# Mutational analysis of a minibinder against an Agaricales cupin

A proline flanked by phenylalanine and isoleucine marks a hydrophobic loop at the target site on the Cupin 2 conserved barrel domain-containing protein from Agaricales. All structures described here are computed models, and the binding outcomes are predictions drawn from them, not measurements.

Target sequence: MTQNLPESISIAKGVTMTFLKNAEYVTRVTFTGDADCEGLFVPFHWHETHDEIMRIESGQIKIAMGSTPYKVYTPEDGEVFIPKGTPHSLMSVKGIPTVVMERTVPMDGSKELFFRNLFAIRGGPLGSLLPVMQVFYYGDGMPTFPIHIPWLEKAFVTLLGYYIAPLLGYQLKYPDLKKTS

Starting binder, 71 residues: SEEEEKEKAAIEKQLEANKKMLEARGDPEKVHEISQEFTKYVKENGVSFRAQIPLAILGFIAFLESFNSLN

Structure prediction before any mutation:
Amino acid sequence: MTQNLPESISIAKGVTMTFLKNAEYVTRVTFTGDADCEGLFVPFHWHETHDEIMRIESGQIKIAMGSTPYKVYTPEDGEVFIPKGTPHSLMSVKGIPTVVMERTVPMDGSKELFFRNLFAIRGGPLGSLLPVMQVFYYGDGMPTFPIHIPWLEKAFVTLLGYYIAPLLGYQLKYPDLKKTS
Amino acid sequence: SEEEEKEKAAIEKQLEANKKMLEARGDPEKVHEISQEFTKYVKENGVSFRAQIPLAILGFIAFLESFNSLN
């Protein structure tokens, strides 16, 4: 019996993430833009083995890459390419209904695994360091320190996410999405 | 020594940056600007790689604290 996961999850008030199957993009994130929409802030991070490609279908989103300031992106920008190894951060624009699509190269299920586990963490995605680092380790995610030192950031995720978190009893809720049956 | 004085100045600058980031909590653009200014300081003033490691860790802890109080 194959376990069916919801196609959409609420990741904040007014913000919904939908996982797309058999599509060019893996995720579609919708912001209502209402006054009480919490929006989304994705702190600086990078990926070692995946490029990210984002498309603003409607509305606006702020993206910062490397040392550059945040820049507003719109549908006119087309696909926004974030190479592997590039620190980046995203920030929603308050009061503007927005739809953002994301895909990766390669498309290997890693992004869906990352997000489903991240938003399953008790207390939320910023609530507890160890389970977040565990999710990062298996989802090809590295936090970016204010002084960016790639090997140190990877060592941080490896130590906390791979070694310490399971020693203290933390386990991914979805260890393999293809084997969740 | 001269190297010790550079390291002390970098630590003081980091503590100042940490305070500014906490005061700017709720404003990710300002927090990013503060962290970039500190990174520029470290690069321009020849702070040794050995000194950069603990500064990176301290800065990341302050960054996390500035965002834990957001939501």

In the starting complex, binder helix 2 runs from target K62, Y70 and M91 to that proline, P146. Helix 3 lies along the same loop and also reaches target F41, P43, W151, L152 and F156. Each round mutates the best design so far, called the reference, and is compared with it.

## 1. S69->L

S69->L probably leaves the binder holding the target more tightly, according to the prediction. The serine, in the binder's C-terminal loop, has no stable partner, whereas leucine rests against target L126. Binder M21 also gains contact with target P146. The new hydrophobic pairing of leucines plausibly accounts for the benefit, and L69 is carried forward.

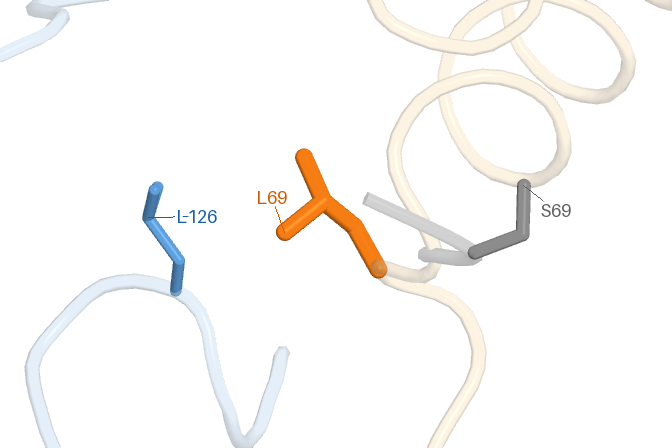
Binder S69->L beside target L126, with the old binder laid onto the new pose, the old side chain gray, the new one orange and the target residue blue. Throughout, dashed lines are the polar contacts of just the one model drawn; the text follows the consensus of the predictions, so the two can differ.

## 2. F60->V

The expectation is that F60->V weakens binding. From helix 3, the phenylalanine ring meets target P143, F145, P146 and F156. Valine retains the aromatic partners but not the prolines, and binder F49, I53 and A56 also lose contacts. Despite gains at binder S35 and F67, valine appears too small for this space, and F60 stays.

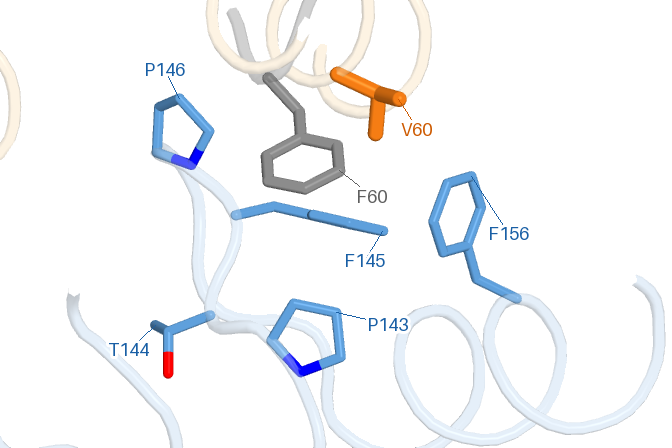
Binder F60->V with target P143, T144, F145, P146 and F156.

## 3. F60->M

Predicted binding strength for the F60->M variant seems lower than for the reference. Methionine reaches target F145 and P146 but gives up P143 and F156, while binder I57 parts from target L152. A flexible chain may be a poor substitute for a flat ring, even though both are hydrophobic. The reference is unchanged.

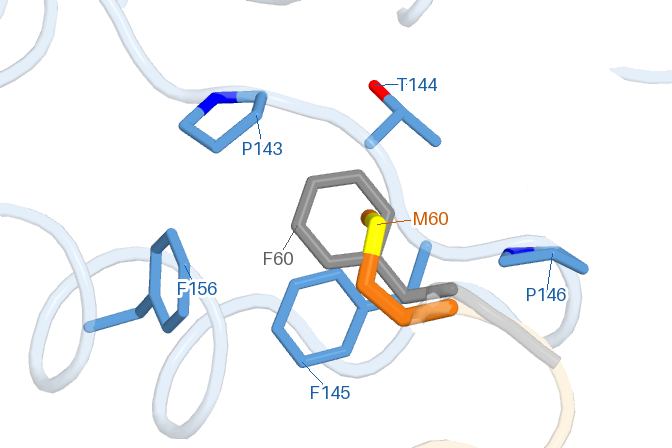
Binder F60->M among target P143 to P146 and F156.

## 4. F60->L

In the model, F60->L probably leaves the binder less tightly bound. Like valine, leucine contacts target F145 and F156 and misses P143 and P146. Aromatic faces pack well against proline rings, which may be what these aliphatic replacements lack. The mutation is dropped.

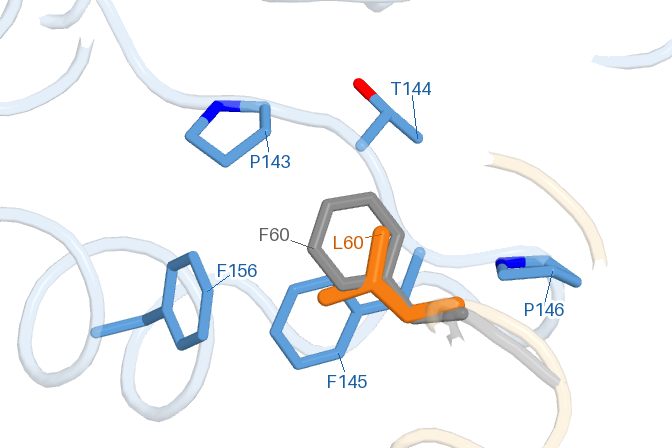
Binder F60->L with target P143 to P146 and F156.

## 5. T39->V

T39->V is expected to strengthen binding greatly. Threonine in helix 2 hydrogen-bonds to the backbone of target P146. Valine, with a methyl in place of the hydroxyl, instead lies against target I147, as binder Q52 now does too. Binder E29 and H32 gain packing on target K62 and S67, respectively, while binder M21 and S35 lose theirs on P146. A compact nonpolar group apparently suits this loop better than the hydrogen-bonding one. V39 joins L69 in the reference.

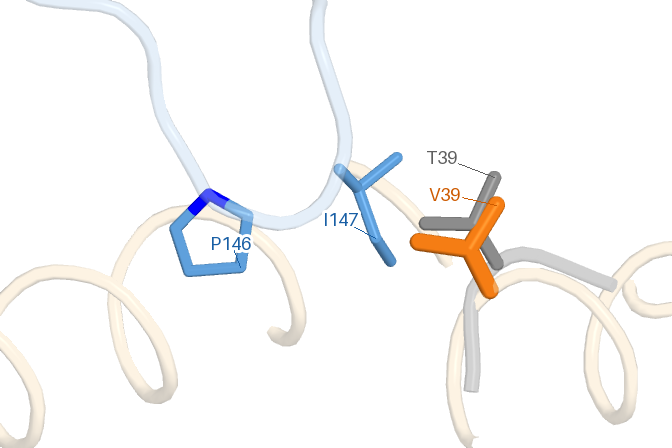
Binder T39->V beside target P146 and I147.

## 6. F49->L

Computed binding strength for the F49->L variant seems about level with the reference. Phenylalanine in helix 3 lies against target I149 and W151, whereas leucine makes no persistent contact. The tolerance suggests that this packing contributes little. With no gain from the change, F49 is retained.

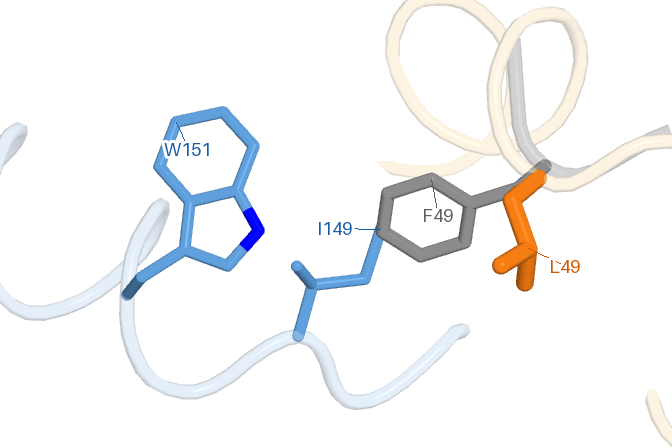
Binder F49->L near target I149 and W151.

## 7. F60->V

F60->V, now combined with V39, is predicted to leave the binder far less tightly bound. Valine again loses target P143 and P146. Binder F63 picks up target P143, F145 and F156, but this neighboring ring evidently cannot compensate, and binder H32, F49 and Q52 lose contacts. F60 is kept.

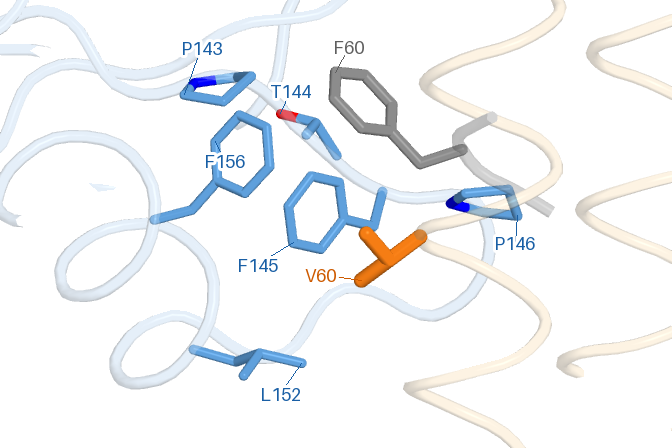
Binder F60->V with target P143 to P146, L152 and F156.

## 8. A56->F

The expectation is that A56->F weakens binding sharply. The alanine in helix 3 sits against target F145 and I147. Phenylalanine keeps F145 and trades I147 for I149 and L152, but the binder shifts and its F49 leaves target I149 and W151. The ring is probably too bulky for the original arrangement, and A56 remains.

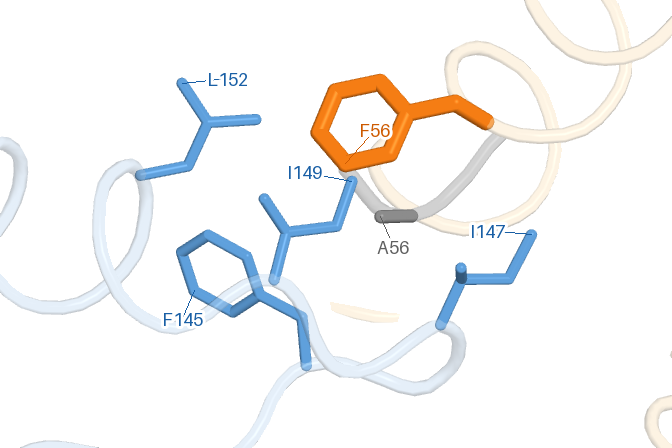
Binder A56->F among target F145, I147, I149 and L152.

## 9. F60->I

Modeled binding strength for the F60->I variant seems far lower than for the reference. Of the ring's partners, isoleucine keeps only target F145. Binder F63 again gains target P143 and F145 without rescuing the design. Every replacement tried here is consistent with a need for a broad aromatic surface, and the reference stands.

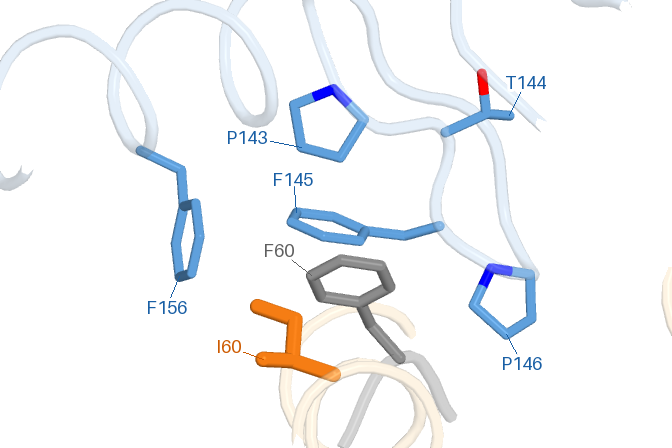
Binder F60->I with target P143 to P146 and F156.

## 10. N71->Q

N71->Q probably leaves the binder about as tightly bound in the model. The terminal asparagine only grazes target G127, S128 and L129. The longer glutamine hydrogen-bonds to the G127 backbone and contacts G127 and S128. At a chain end, the cost of ordering and desolvating a polar group may cancel such gains. N71 stays.

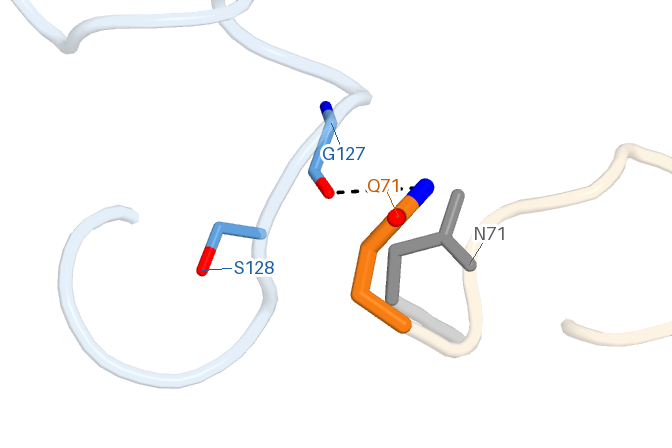
Binder N71->Q beside target G127 and S128.

## 11. F67->I

F67->I is expected to leave binding essentially unchanged. Phenylalanine, late in helix 3, rests on target F41, while isoleucine merely brushes F41 and P43. Close aromatic packing therefore seems dispensable here, in contrast to position 60. The mutation is not adopted.

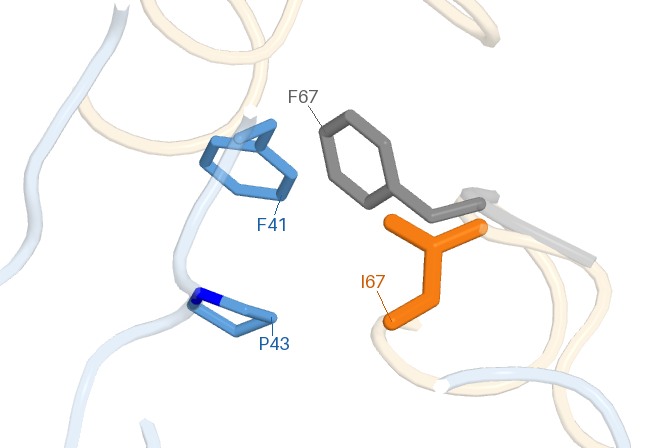
Binder F67->I near target F41 and P43.

## 12. L64->F

Predicted binding strength for the L64->F variant seems lower than for the reference. Leucine in helix 3 scarcely reaches target L129, whereas phenylalanine engages S128, L129 and V132. In helix 2, however, binder E29 loses its packing on target K62, and H32 loses both target S67 and its hydrogen bond to the T68 backbone. These losses may outweigh the local gain, and L64 is kept.

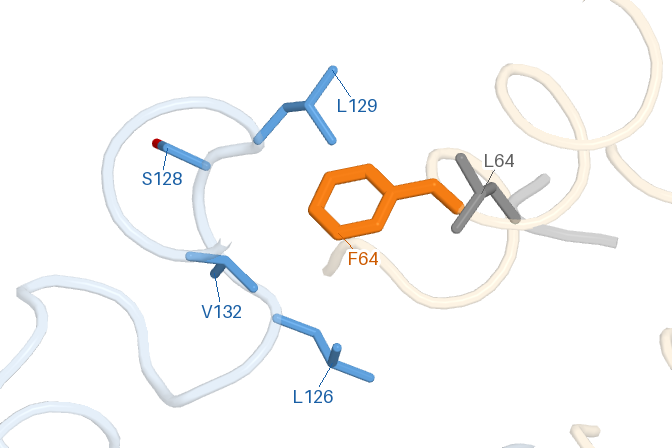
Binder L64->F with target L126, S128, L129 and V132.

## 13. S35->I

According to the prediction, S35->I probably leaves the binder more tightly bound. In the reference, this helix 2 serine makes only glancing contact with target P146. Isoleucine packs against the proline, with no contact changes elsewhere. Better cover of the nonpolar ring is the likely reason, and I35 is carried forward with V39 and L69.

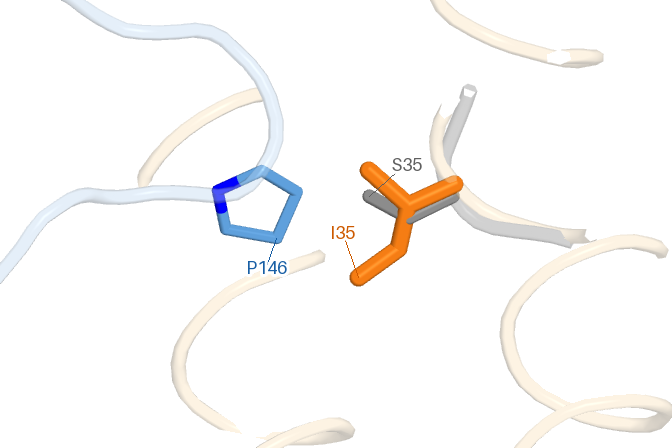
Binder S35->I beside target P146.

## 14. V39->W

The expectation is that V39->W greatly weakens binding. In the current reference, valine touches target P146 and I147 only lightly, while tryptophan packs against both. The contacts alone do not explain the loss, although so large a ring may be hard to accommodate beside the loop. V39 remains.

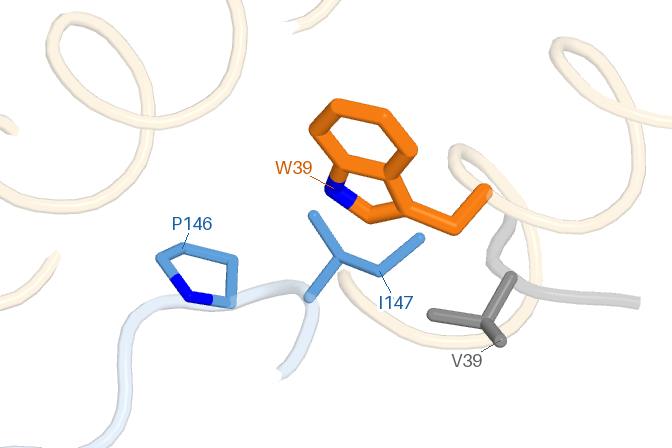
Binder V39->W with target P146 and I147.

## 15. I35->E

Computed binding strength for the I35->E variant seems far below that of the reference. Glutamate still meets target P146, but the binder changes position. Its F38 and V42 gain contacts with the loop, its Q52 moves from target I147 to I149, and its F49 and I53 lose target I149 and W151, respectively. Placing a charge against this nonpolar surface is probably costly. I35 is retained.

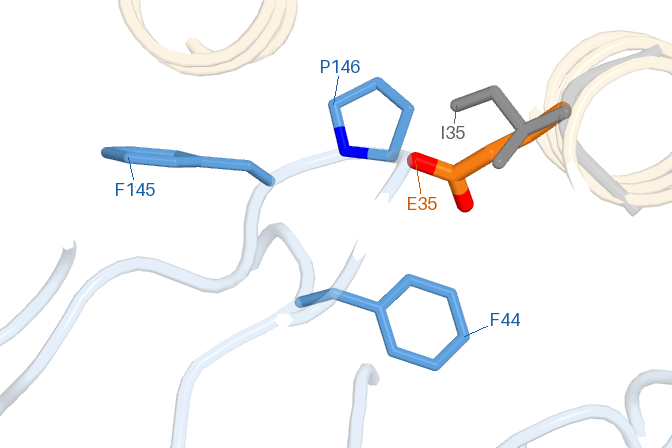
Binder I35->E with target F44, F145 and P146.

## 16. P28->V

P28->V probably leaves the modeled binder less tightly bound. Both residues, early in helix 2, contact target F41, Y70 and M91, but with valine the adjacent binder E29 no longer packs against target K62. Proline is often favorable near the start of a helix, and its rigidity may help position E29. P28 stays.

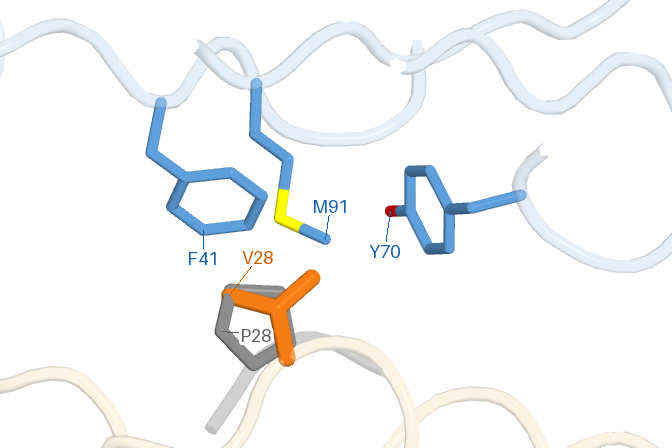
Binder P28->V among target F41, Y70 and M91.

## 17. F67->P

F67->P is expected to weaken binding severely. The contact with target F41 disappears, proline finds no lasting partner, and the binder shifts on the target. Because isoleucine is tolerated here with little contact, the likelier cause is distortion of helix 3 by proline, which lacks the amide hydrogen for helical bonding. The mutation is discarded.

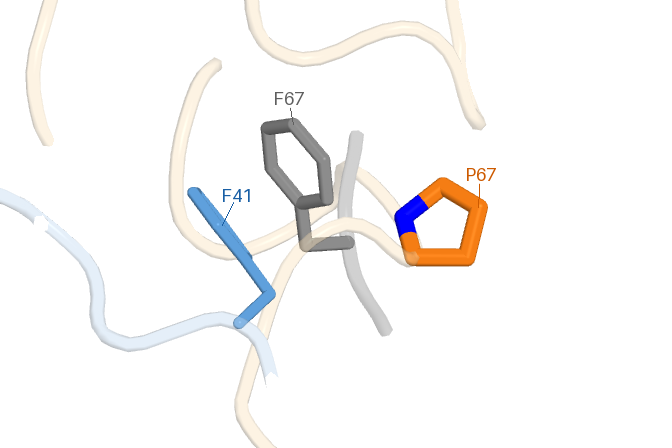
Binder F67->P near target F41.

## 18. L55->I

Predicted binding strength for the L55->I variant seems far lower than for the reference. Both isomers lie against target I147, so the contacts offer no explanation. Isoleucine branches closer to the backbone and may fit helix 3 less well, but this is conjecture. L55 is kept.

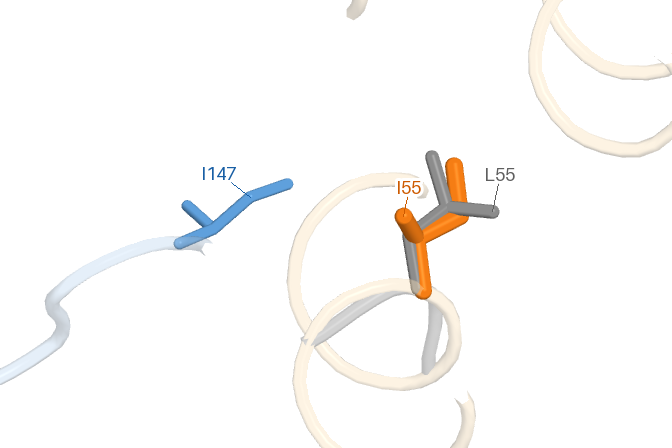
Binder L55->I beside target I147.

## Best design and preferences of the target

The best design is that of round 13. It carries S35->I, T39->V and S69->L, has a confidently modeled interface, and is predicted to bind far better than the start.

Final binder: SEEEEKEKAAIEKQLEANKKMLEARGDPEKVHEIIQEFVKYVKENGVSFRAQIPLAILGFIAFLESFNLLN

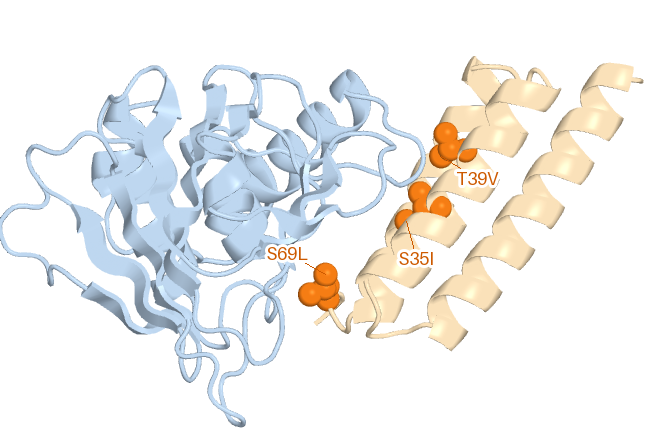
The whole final complex, with the target pale blue, the binder pale orange and the side chains that differ from the start as orange spheres.

The predictions favor close hydrophobic cover of the target loop from P143 to I147. On the binder, this means an aromatic ring at 60, a small residue at 56, a nonpolar side chain such as isoleucine at 35, a compact valine at 39 and leucine at 55. Around this core, they favor leucine at 69 against target L126 and proline at 28 against target F41, Y70 and M91. Preserving the contacts of binder E29 and H32 may also matter, although neither is mutated directly. Positions 49 and 67 tolerate the aliphatic residues tried, and 71 accepts glutamine.

The predictions disfavor aliphatic replacements at 60, large rings at 39, 56 or 64, a negative charge at 35, valine at 28, isoleucine at 55 and proline at 67. Added contact seems to help when the side chain fits the available space, and bulk alone is no advantage.